Client: A tryptophan on a strand of my target, a Cannabis sativa protein containing a replication factor A C-terminal domain, faces a 69-residue minibinder.

Target: MTALQPTEIAKFWIQGKVVIKNLSQSFYYMSCPGCNKGAQKNYNERFLCLCGYESTATPRARIYGQINDDTGSVSVIMFGHEAEQVLGCYATKIIEYSEEEKNKHIENVINELTTKYWILQIYADQEKMKTQRYKNFNVYSIEEAKQEEVPNSSS

Starting binder: VRMIKNPEELLKRYSKEKIKRMTVKAYLNDKEFAEEFLKELSSLKEMDKFVKEVRKEIKKEVEKRKKKQ

A model of the two together, with the target as the first chain:
């Protein structure tokens, strides 16, 4: 008997364009800064997290989106710094926006994304992928591709 | 979506500099993930020098973060 099976996490490199189809998402959630679990608390509200950490609820960026290439698309979720790279701002800025300011900012992000090409390391927990509730790949790293790194980049 | 799992295919597709840079980012987010990837690279022929270079860069970036604290 062995517990050394290496196949429970599927890991890949992909490249493509980031597409955000659900424009009504909040693009952040309130989190415990100690464990990153969601907290149903207001900004700056103190609370005792189930992880044992007593802290102030903090917005953490979150994007539900897709990565498209010439063969199709995959659904991804990204958090924190990776999400902020795509949004072009911190989660603390998003929470400060009015609904109109947020909509305008997201519109600008969507427009800029049409010209950008990205490289990502993604993974899926195979147990969670087997359930109907979790169909998104997670993102370990994301980086905008330079012109010379895009396929067929001759002028 | 085209998905690359094979390290040999990665080395054909991306420069070593790109692979190093993104692996450092992944390490800062999830050490275990990055270590498993580096082990896969080490299993390839003539990759020991590159893997040592990546680990050296990881140490530099970790020290940079400590000084910014």
């Amino acid at each position: 008997m062995t517990a050394l099976q290496p196949t429970e996490i599927a890991k890949f490199w992909i490249q493509g364009k980031v597409v955000i189809k659900n424009l009504s998402q909040s693009f952040y959630y309130m989190s415990c800064p100690g464990c990153n679990k969601g907290a149903q608390k207001n900004y700056n509200e103190r609370f005792l997290c189930l992880c044992g950490y007593e802290s102030t609820a903090t917005p953490r960026a979150r994007i539900y989106g897709q990565i498209n290439d010439d063969t199709g698309s995959v659904s991804v979720i990204m958090f924190g710094h990776e999400a902020e790279q795509v949004l072009g701002c911190y989660a603390t800025k998003i929470i400060e926006y009015s609904e109109e300011e947020k909509n305008k900012h997201i519109e600008n992000v969507i427009n800029e994304l049409t010209t950008k090409y990205w490289i990502l390391q993604i993974y899926a927990d195979q147990e969670k992928m087997k359930t109907q509730r979790y169909k998104n790949f997670n993102v370990y790293s994301i980086e905008e591709a330079k012109q010379e790194e895009v396929p067929n980049s001759s002028s | 979506v085209r998905m690359i799992k094979n390290p040999e295919e990665l080395l054909k597709r991306y420069s070593k500099e790109k692979i190093k840079r993104m692996t450092v980012k992944a390490y800062l987010n999830d050490k275990e993930f990055a270590e498993e990837f580096l082990k896969e690279l080490s299993s390839l022929k003539e990759m020991d020098k590159f893997v040592k270079e990546v680990r050296k860069e990881i140490k530099k970036e970790v020290e940079k973060r400590k000084k910014k604290q």

Consultant: That is the target's Trp13. All structures and binding effects here come from prediction, not laboratory testing. Each round alters the template, meaning the best design so far.

Client: Round one combines V1I, M22V and F33H. Binder Val1 rests against target Ile14 and Val74, Met22 against Trp13 and Ile119, and Phe33 against Lys11, Gln121 and Tyr140. Is the variant predicted to bind less effectively?

Consultant: Yes, far less, with no reliable pose. Shortening residue 22 may leave a hydrophobic gap, but any of the substitutions could be responsible.

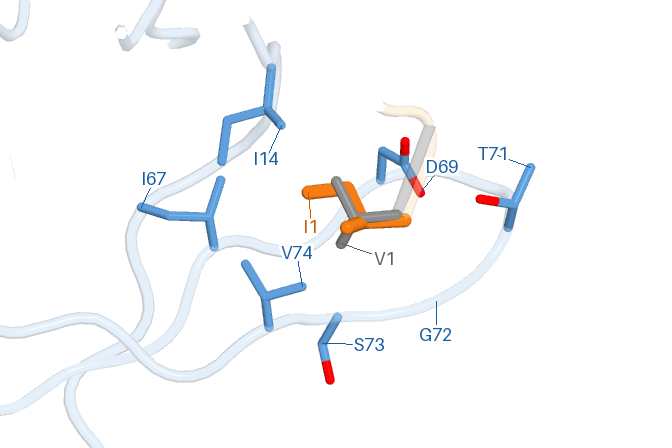
V1I near target Ile14 and Val74, with the old side chain gray, the new one orange and target residues blue. Only one of the repeated predictions is pictured each time, with dashes for its possible hydrogen bonds; a bond that most other predictions lack is treated as absent in the text.

Client: Next are K18Y and A26R. Binder Lys18 forms salt bridges with target Glu143 and Glu149, while Ala26 lies against Tyr140. Is this likely to be stickier?

Consultant: No, likely much less sticky, and its placement is uncertain. Tyrosine gives up the charge pairing, and arginine may crowd the surface.

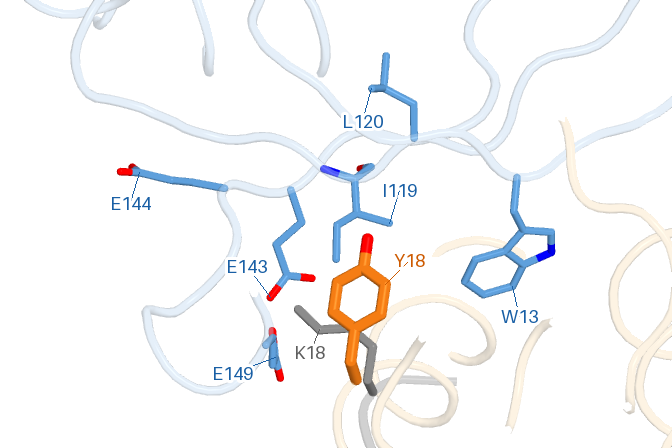
K18Y near target Ile119, Glu143 and Glu149.

Client: Binder Thr23 only grazes target Trp13 and Gln121. Does T23V retain less predicted affinity than the template?

Consultant: Yes, far less, without a trustworthy pose. Valine swaps a hydroxyl for a methyl, and such faint contacts don't explain the loss.

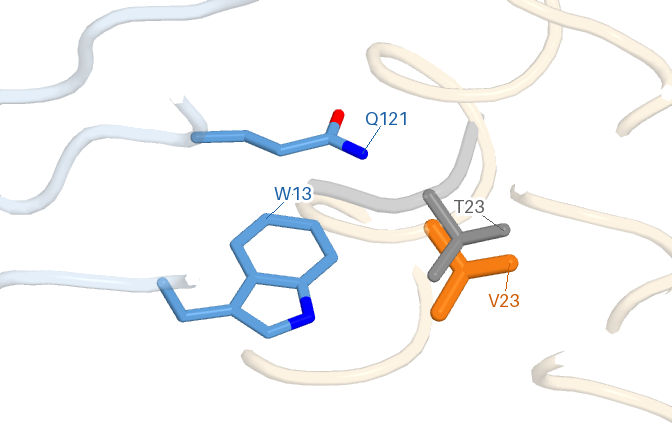
T23V near target Trp13 and Gln121.

Client: And A26V alone, where the binder's alanine meets target Tyr140? Describe the predicted consequence.

Consultant: Decline. It is steep, and no convincing complex emerges. This position probably lacks room for a branched side chain.

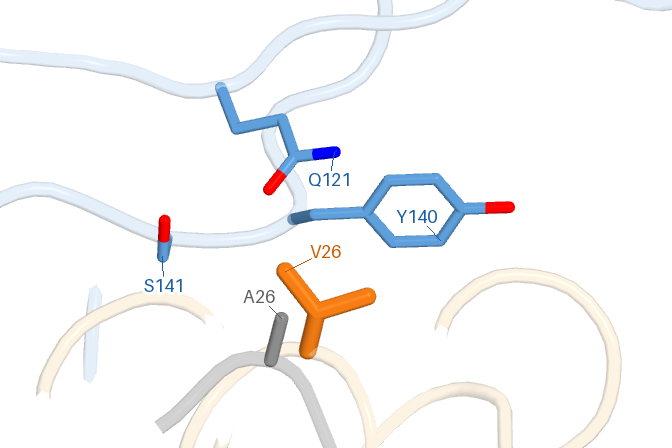
A26V near target Gln121, Tyr140 and Ser141.

Client: Now V1T, R2Q and R21E. Binder Val1 touches target Ile14 and Val74, Arg2 pairs with Asp70, and Arg21 pairs with Glu143 near Lys146. Is predicted affinity enhanced?

Consultant: No, greatly diminished, with the pose unresolved. Removing those positive charges and placing glutamate beside target Glu143 may both hurt.

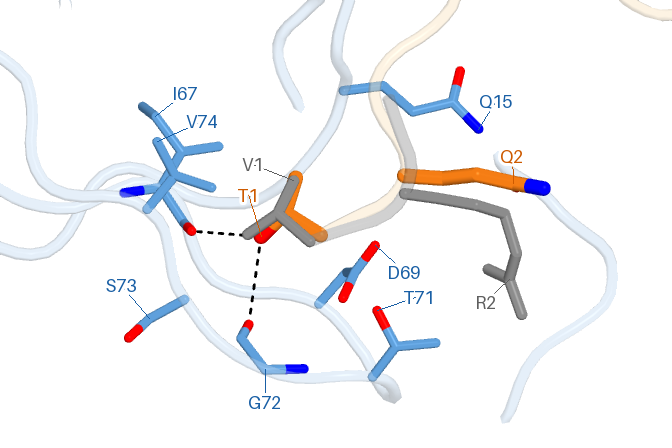
V1T and R2Q near target Asp69, Thr71 and Val74.

Client: Consider V1R, N29L and F33K. Binder Val1 packs against target Val74, Asn29 hydrogen-bonds to Glu82 and the Tyr140 backbone, and Phe33 contacts Lys11. Do these reduce predicted binding?

Consultant: Yes, sharply, leaving no dependable pose. Leucine cannot make asparagine's side-chain hydrogen bonds, and the new lysine may repel target Lys11.

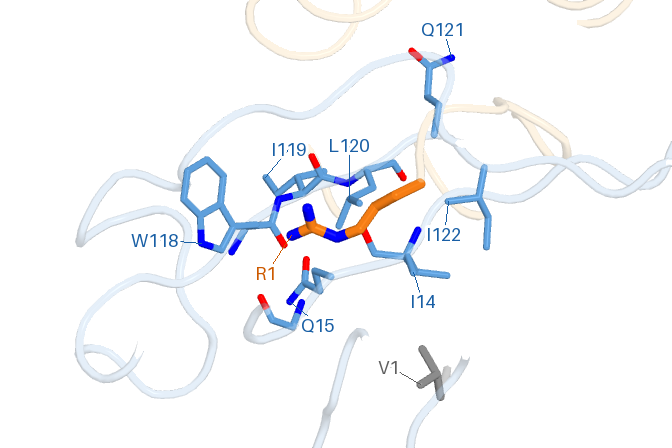
V1R, overlaid on the earlier design's pose, near target Ile14, Trp118 and Ile119.

Client: What about K25Q with A26S? Binder Lys25 bonds to target Glu143 and the Ile142 backbone, and Ala26 touches Tyr140. Is binding predicted to be less effective?

Consultant: No, more effective, so this becomes the template. Gln25 loses the salt bridge but keeps the backbone bond and packs against target Glu82 and Ser141. Ser26 adds a hydrogen bond to target Gln121, plausibly supplying polarity with little bulk, though the credit cannot be divided.

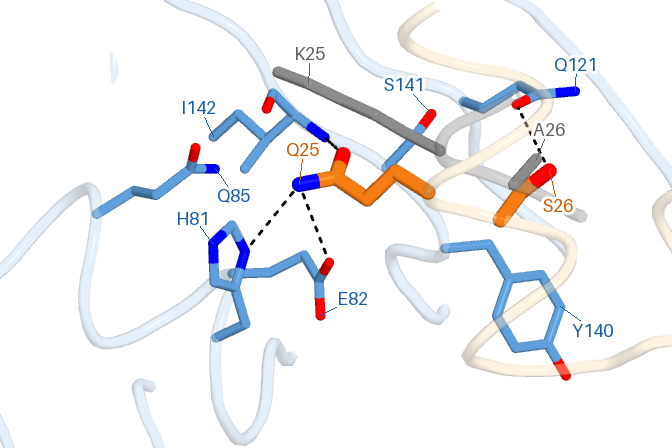
K25Q and A26S near target Glu82, Gln121, Tyr140 and Ile142.

Client: Binder Met3 lies against target Phe12, Ile14 and Phe137. Is M3I likely to make it stickier?

Consultant: Yes, likely stickier, and it carries forward. Ile3 touches only target Phe12, while binder Ile4 gains packing against Trp13 and some other contacts fade. Isoleucine may favor the extended backbone that pairs with the target's strand.

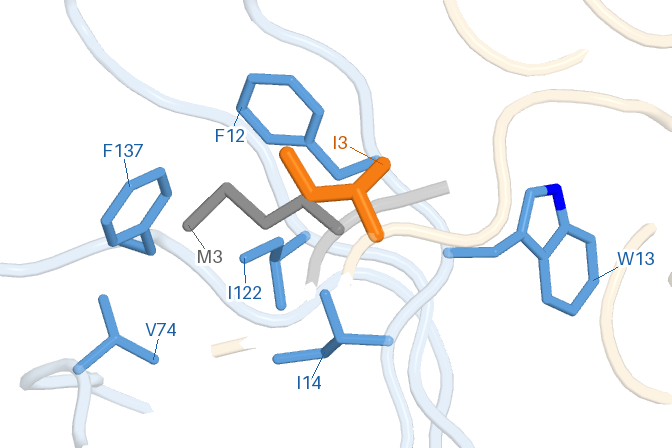
M3I near target Phe12, Ile14 and Phe137.

Client: Then come M22L, F33S and K66R. Binder Met22 covers target Trp13, Ile119 and Leu120, Phe33 meets Lys11, Gln121 and Tyr140, and Lys66 has no lasting contact. Is less affinity predicted?

Consultant: No, more, and all three join the template. Leu22 keeps most of the packing, Ser33 hydrogen-bonds to target Lys11, and Arg66 stays clear. Binder Gln25 also bonds to target Gln85. The added polar contacts may help, but no substitution is isolated.

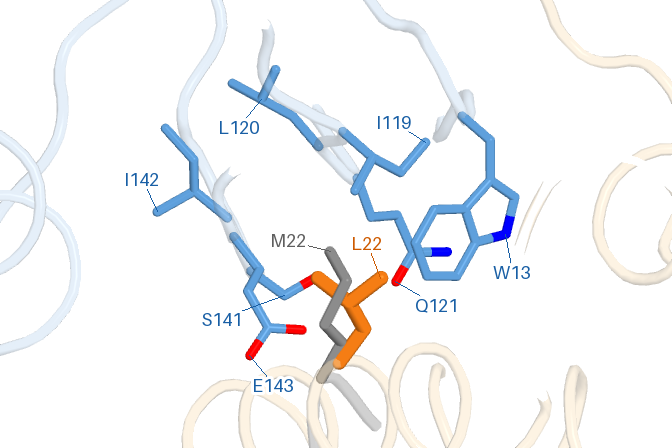
M22L near target Trp13, Ile119 and Glu143.

Client: Take V1L, K18L and L22M. Binder Val1 contacts target Ile14 and Val74, Lys18 pairs with Glu143 and Glu149, and Leu22 covers Trp13. What is the prediction?

Consultant: Decline. Leu1 additionally reaches target Ile67 and Met22 reaches Leu120, but Leu18 forfeits the salt bridges, and hydrogen bonds from binder Gln25 and Ser33 disappear. Extra packing apparently cannot replace those polar contacts.

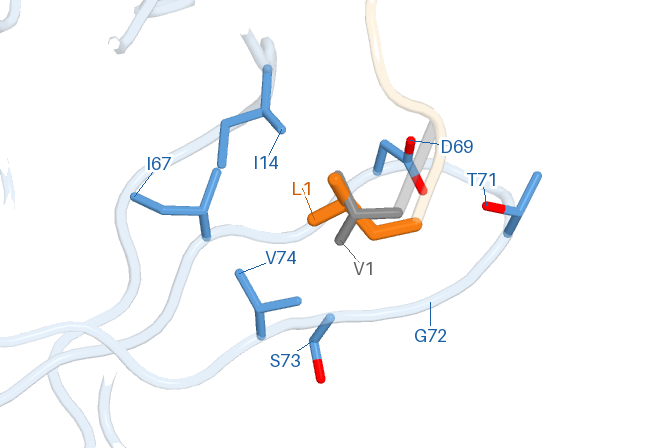
V1L near target Ile14, Ile67 and Val74.

Client: Next, L10A, Y14T and D30E. Binder Leu10 touches target Trp13, Tyr14 bonds to Gln15 and rests on Ile119, and Asp30 bonds to Tyr140. Is predicted affinity enhanced over the template?

Consultant: No, much diminished, with no credible placement. The smaller residues probably uncover hydrophobic surface, and glutamate may overshoot its partner.

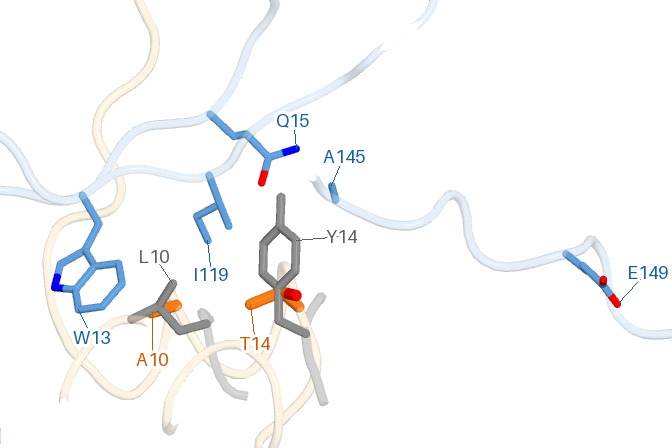
Y14T and L10A near target Trp13, Gln15 and Ile119.

Client: Binder Ile4 packs against target Trp13 and pairs with its backbone, while Asn29 bonds to Glu82 and Tyr140. Do I4R and N29L reduce predicted binding?

Consultant: Yes, severely, and the pose is uncertain. Both N29L variants fare badly, suggesting that the amide matters, although each has other substitutions.

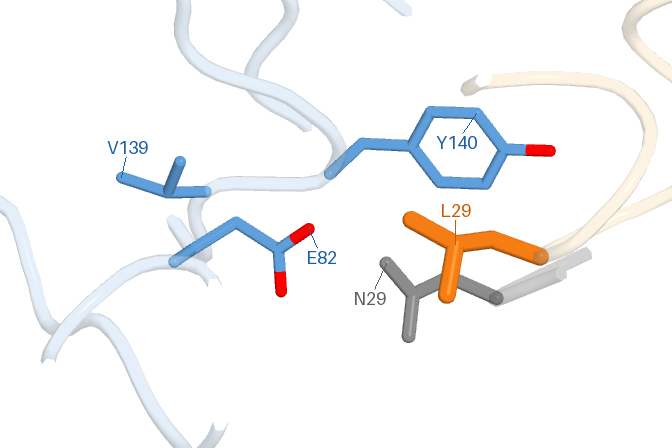
N29L near target Glu82, Val139 and Tyr140.

Client: Binder Lys5 now has no persistent target contact. Does K5E make predicted binding less effective?

Consultant: No, about equally effective, and the template stays. Glu5 also lacks a partner, which probably explains the tolerance.

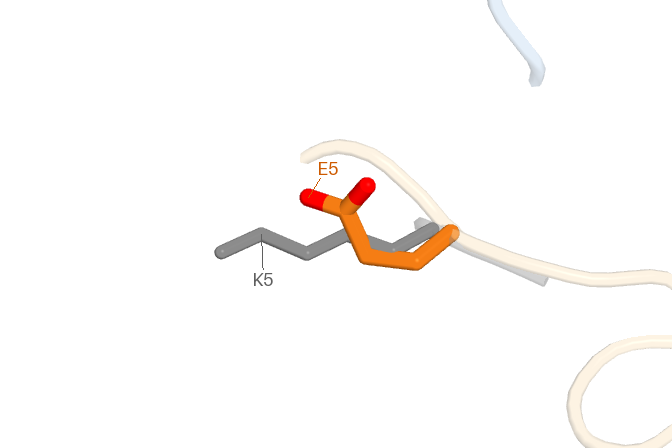
K5E, with no target residue close enough to draw.

Client: Binder Val1 sits against target Ile14 and Val74, and Ser26 now bonds to Gln121 and Ser141. Are V1N and S26Y likely to add stickiness?

Consultant: No, likely far less sticky, with no settled pose. Tyrosine fits the suspected crowding at position 26, and asparagine may suit the hydrophobic contacts poorly.

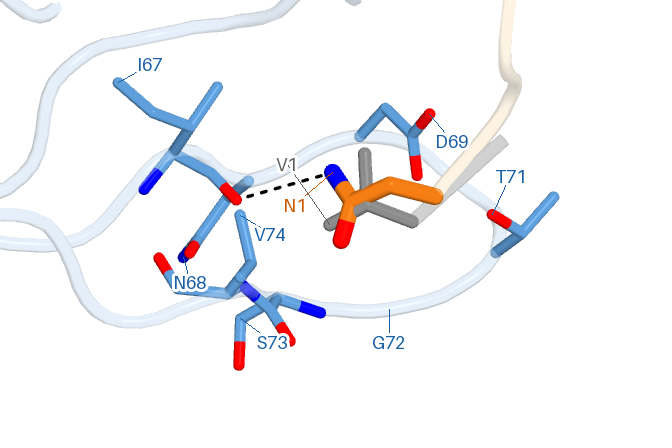
V1N near target Ile67, Asp69 and Val74.

Client: Neither binder Lys12 nor Phe50 steadily touches the target. Does K12E with F50Y retain less predicted affinity?

Consultant: Yes, less. Neither replacement makes contact, yet binder Ser33 loses its hydrogen bonds to target Lys11 while some packing appears elsewhere. Any effect is presumably indirect.

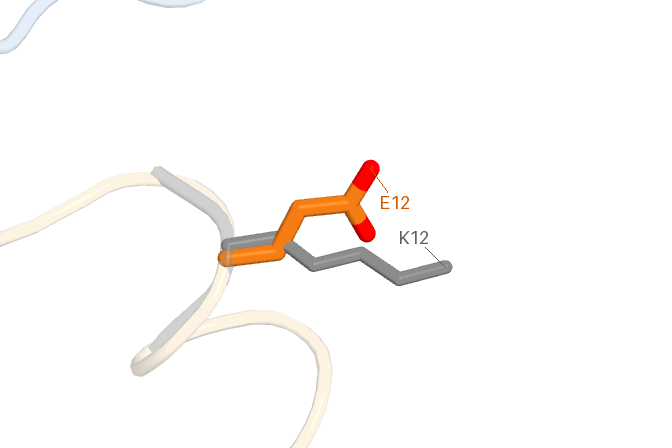
K12E, with no target residue within drawing range.

Client: V1R comes with E36D. Binder Val1 contacts target Val74, and Glu36 forms a salt bridge with Lys11. A verdict on the predicted effect?

Consultant: Decline. It is large, and no firm pose results. Arginine may not fit valine's place, and aspartate may fall short of the lysine.

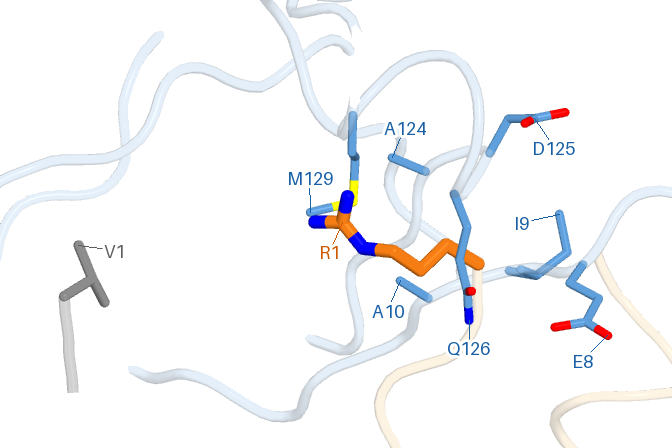
V1R, overlaid on the earlier design's pose, near target Ile9, Ala124 and Asp125.

Client: Now I4K and E36K, where binder Ile4 meets target Trp13 and Glu36 meets Lys11. Is predicted affinity enhanced?

Consultant: No, heavily diminished, without a reliable complex. Lys36 would turn attraction into repulsion, and Lys4 may cover the tryptophan poorly.

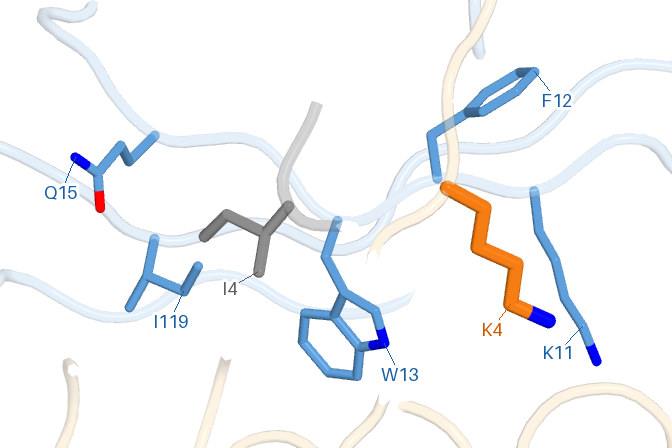
I4K, overlaid on the earlier design's pose, near target Lys11, Phe12 and Trp13.

Client: Which design comes out best, and what does this target want?

Consultant: The round nine template, carrying M3I, M22L, K25Q, A26S, F33S and K66R, has a confidently modelled interface and far better predicted binding than the start.

Final binder: VRIIKNPEELLKRYSKEKIKRLTVQSYLNDKESAEEFLKELSSLKEMDKFVKEVRKEIKKEVEKRRKKQ

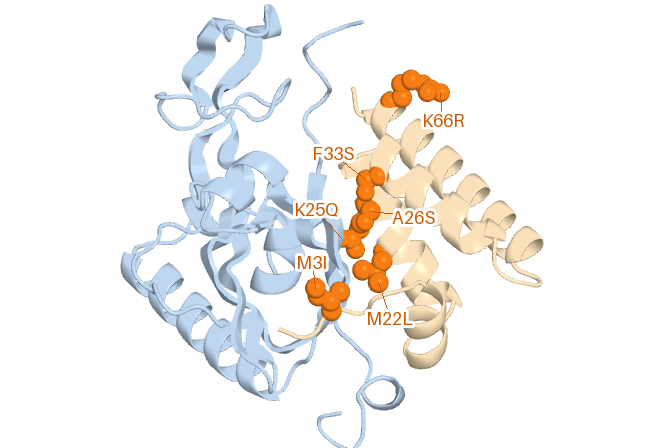
The final complex, with the target pale blue, the binder pale orange and changed side chains as orange spheres.

Consultant: The predictions favor surrounding target Trp13 with hydrophobic binder residues at 4, 10, 22 and 37, with Val1 and Ile3 along the adjoining surface and Tyr14 against target Ile119. They favor positive residues at binder positions 2, 18 and 21 facing the target's acids, and Glu36 opposite its Lys11. Binder Gln25, Ser26, Asn29, Asp30 and Ser33 supply hydrogen bonds around target Tyr140.

Avoid anything bulkier than serine at binder position 26, and keep Thr23. Polar replacements at 1 or 4, lost salt bridges and leucine at 29 also look unfavorable, though that evidence comes from combined substitutions.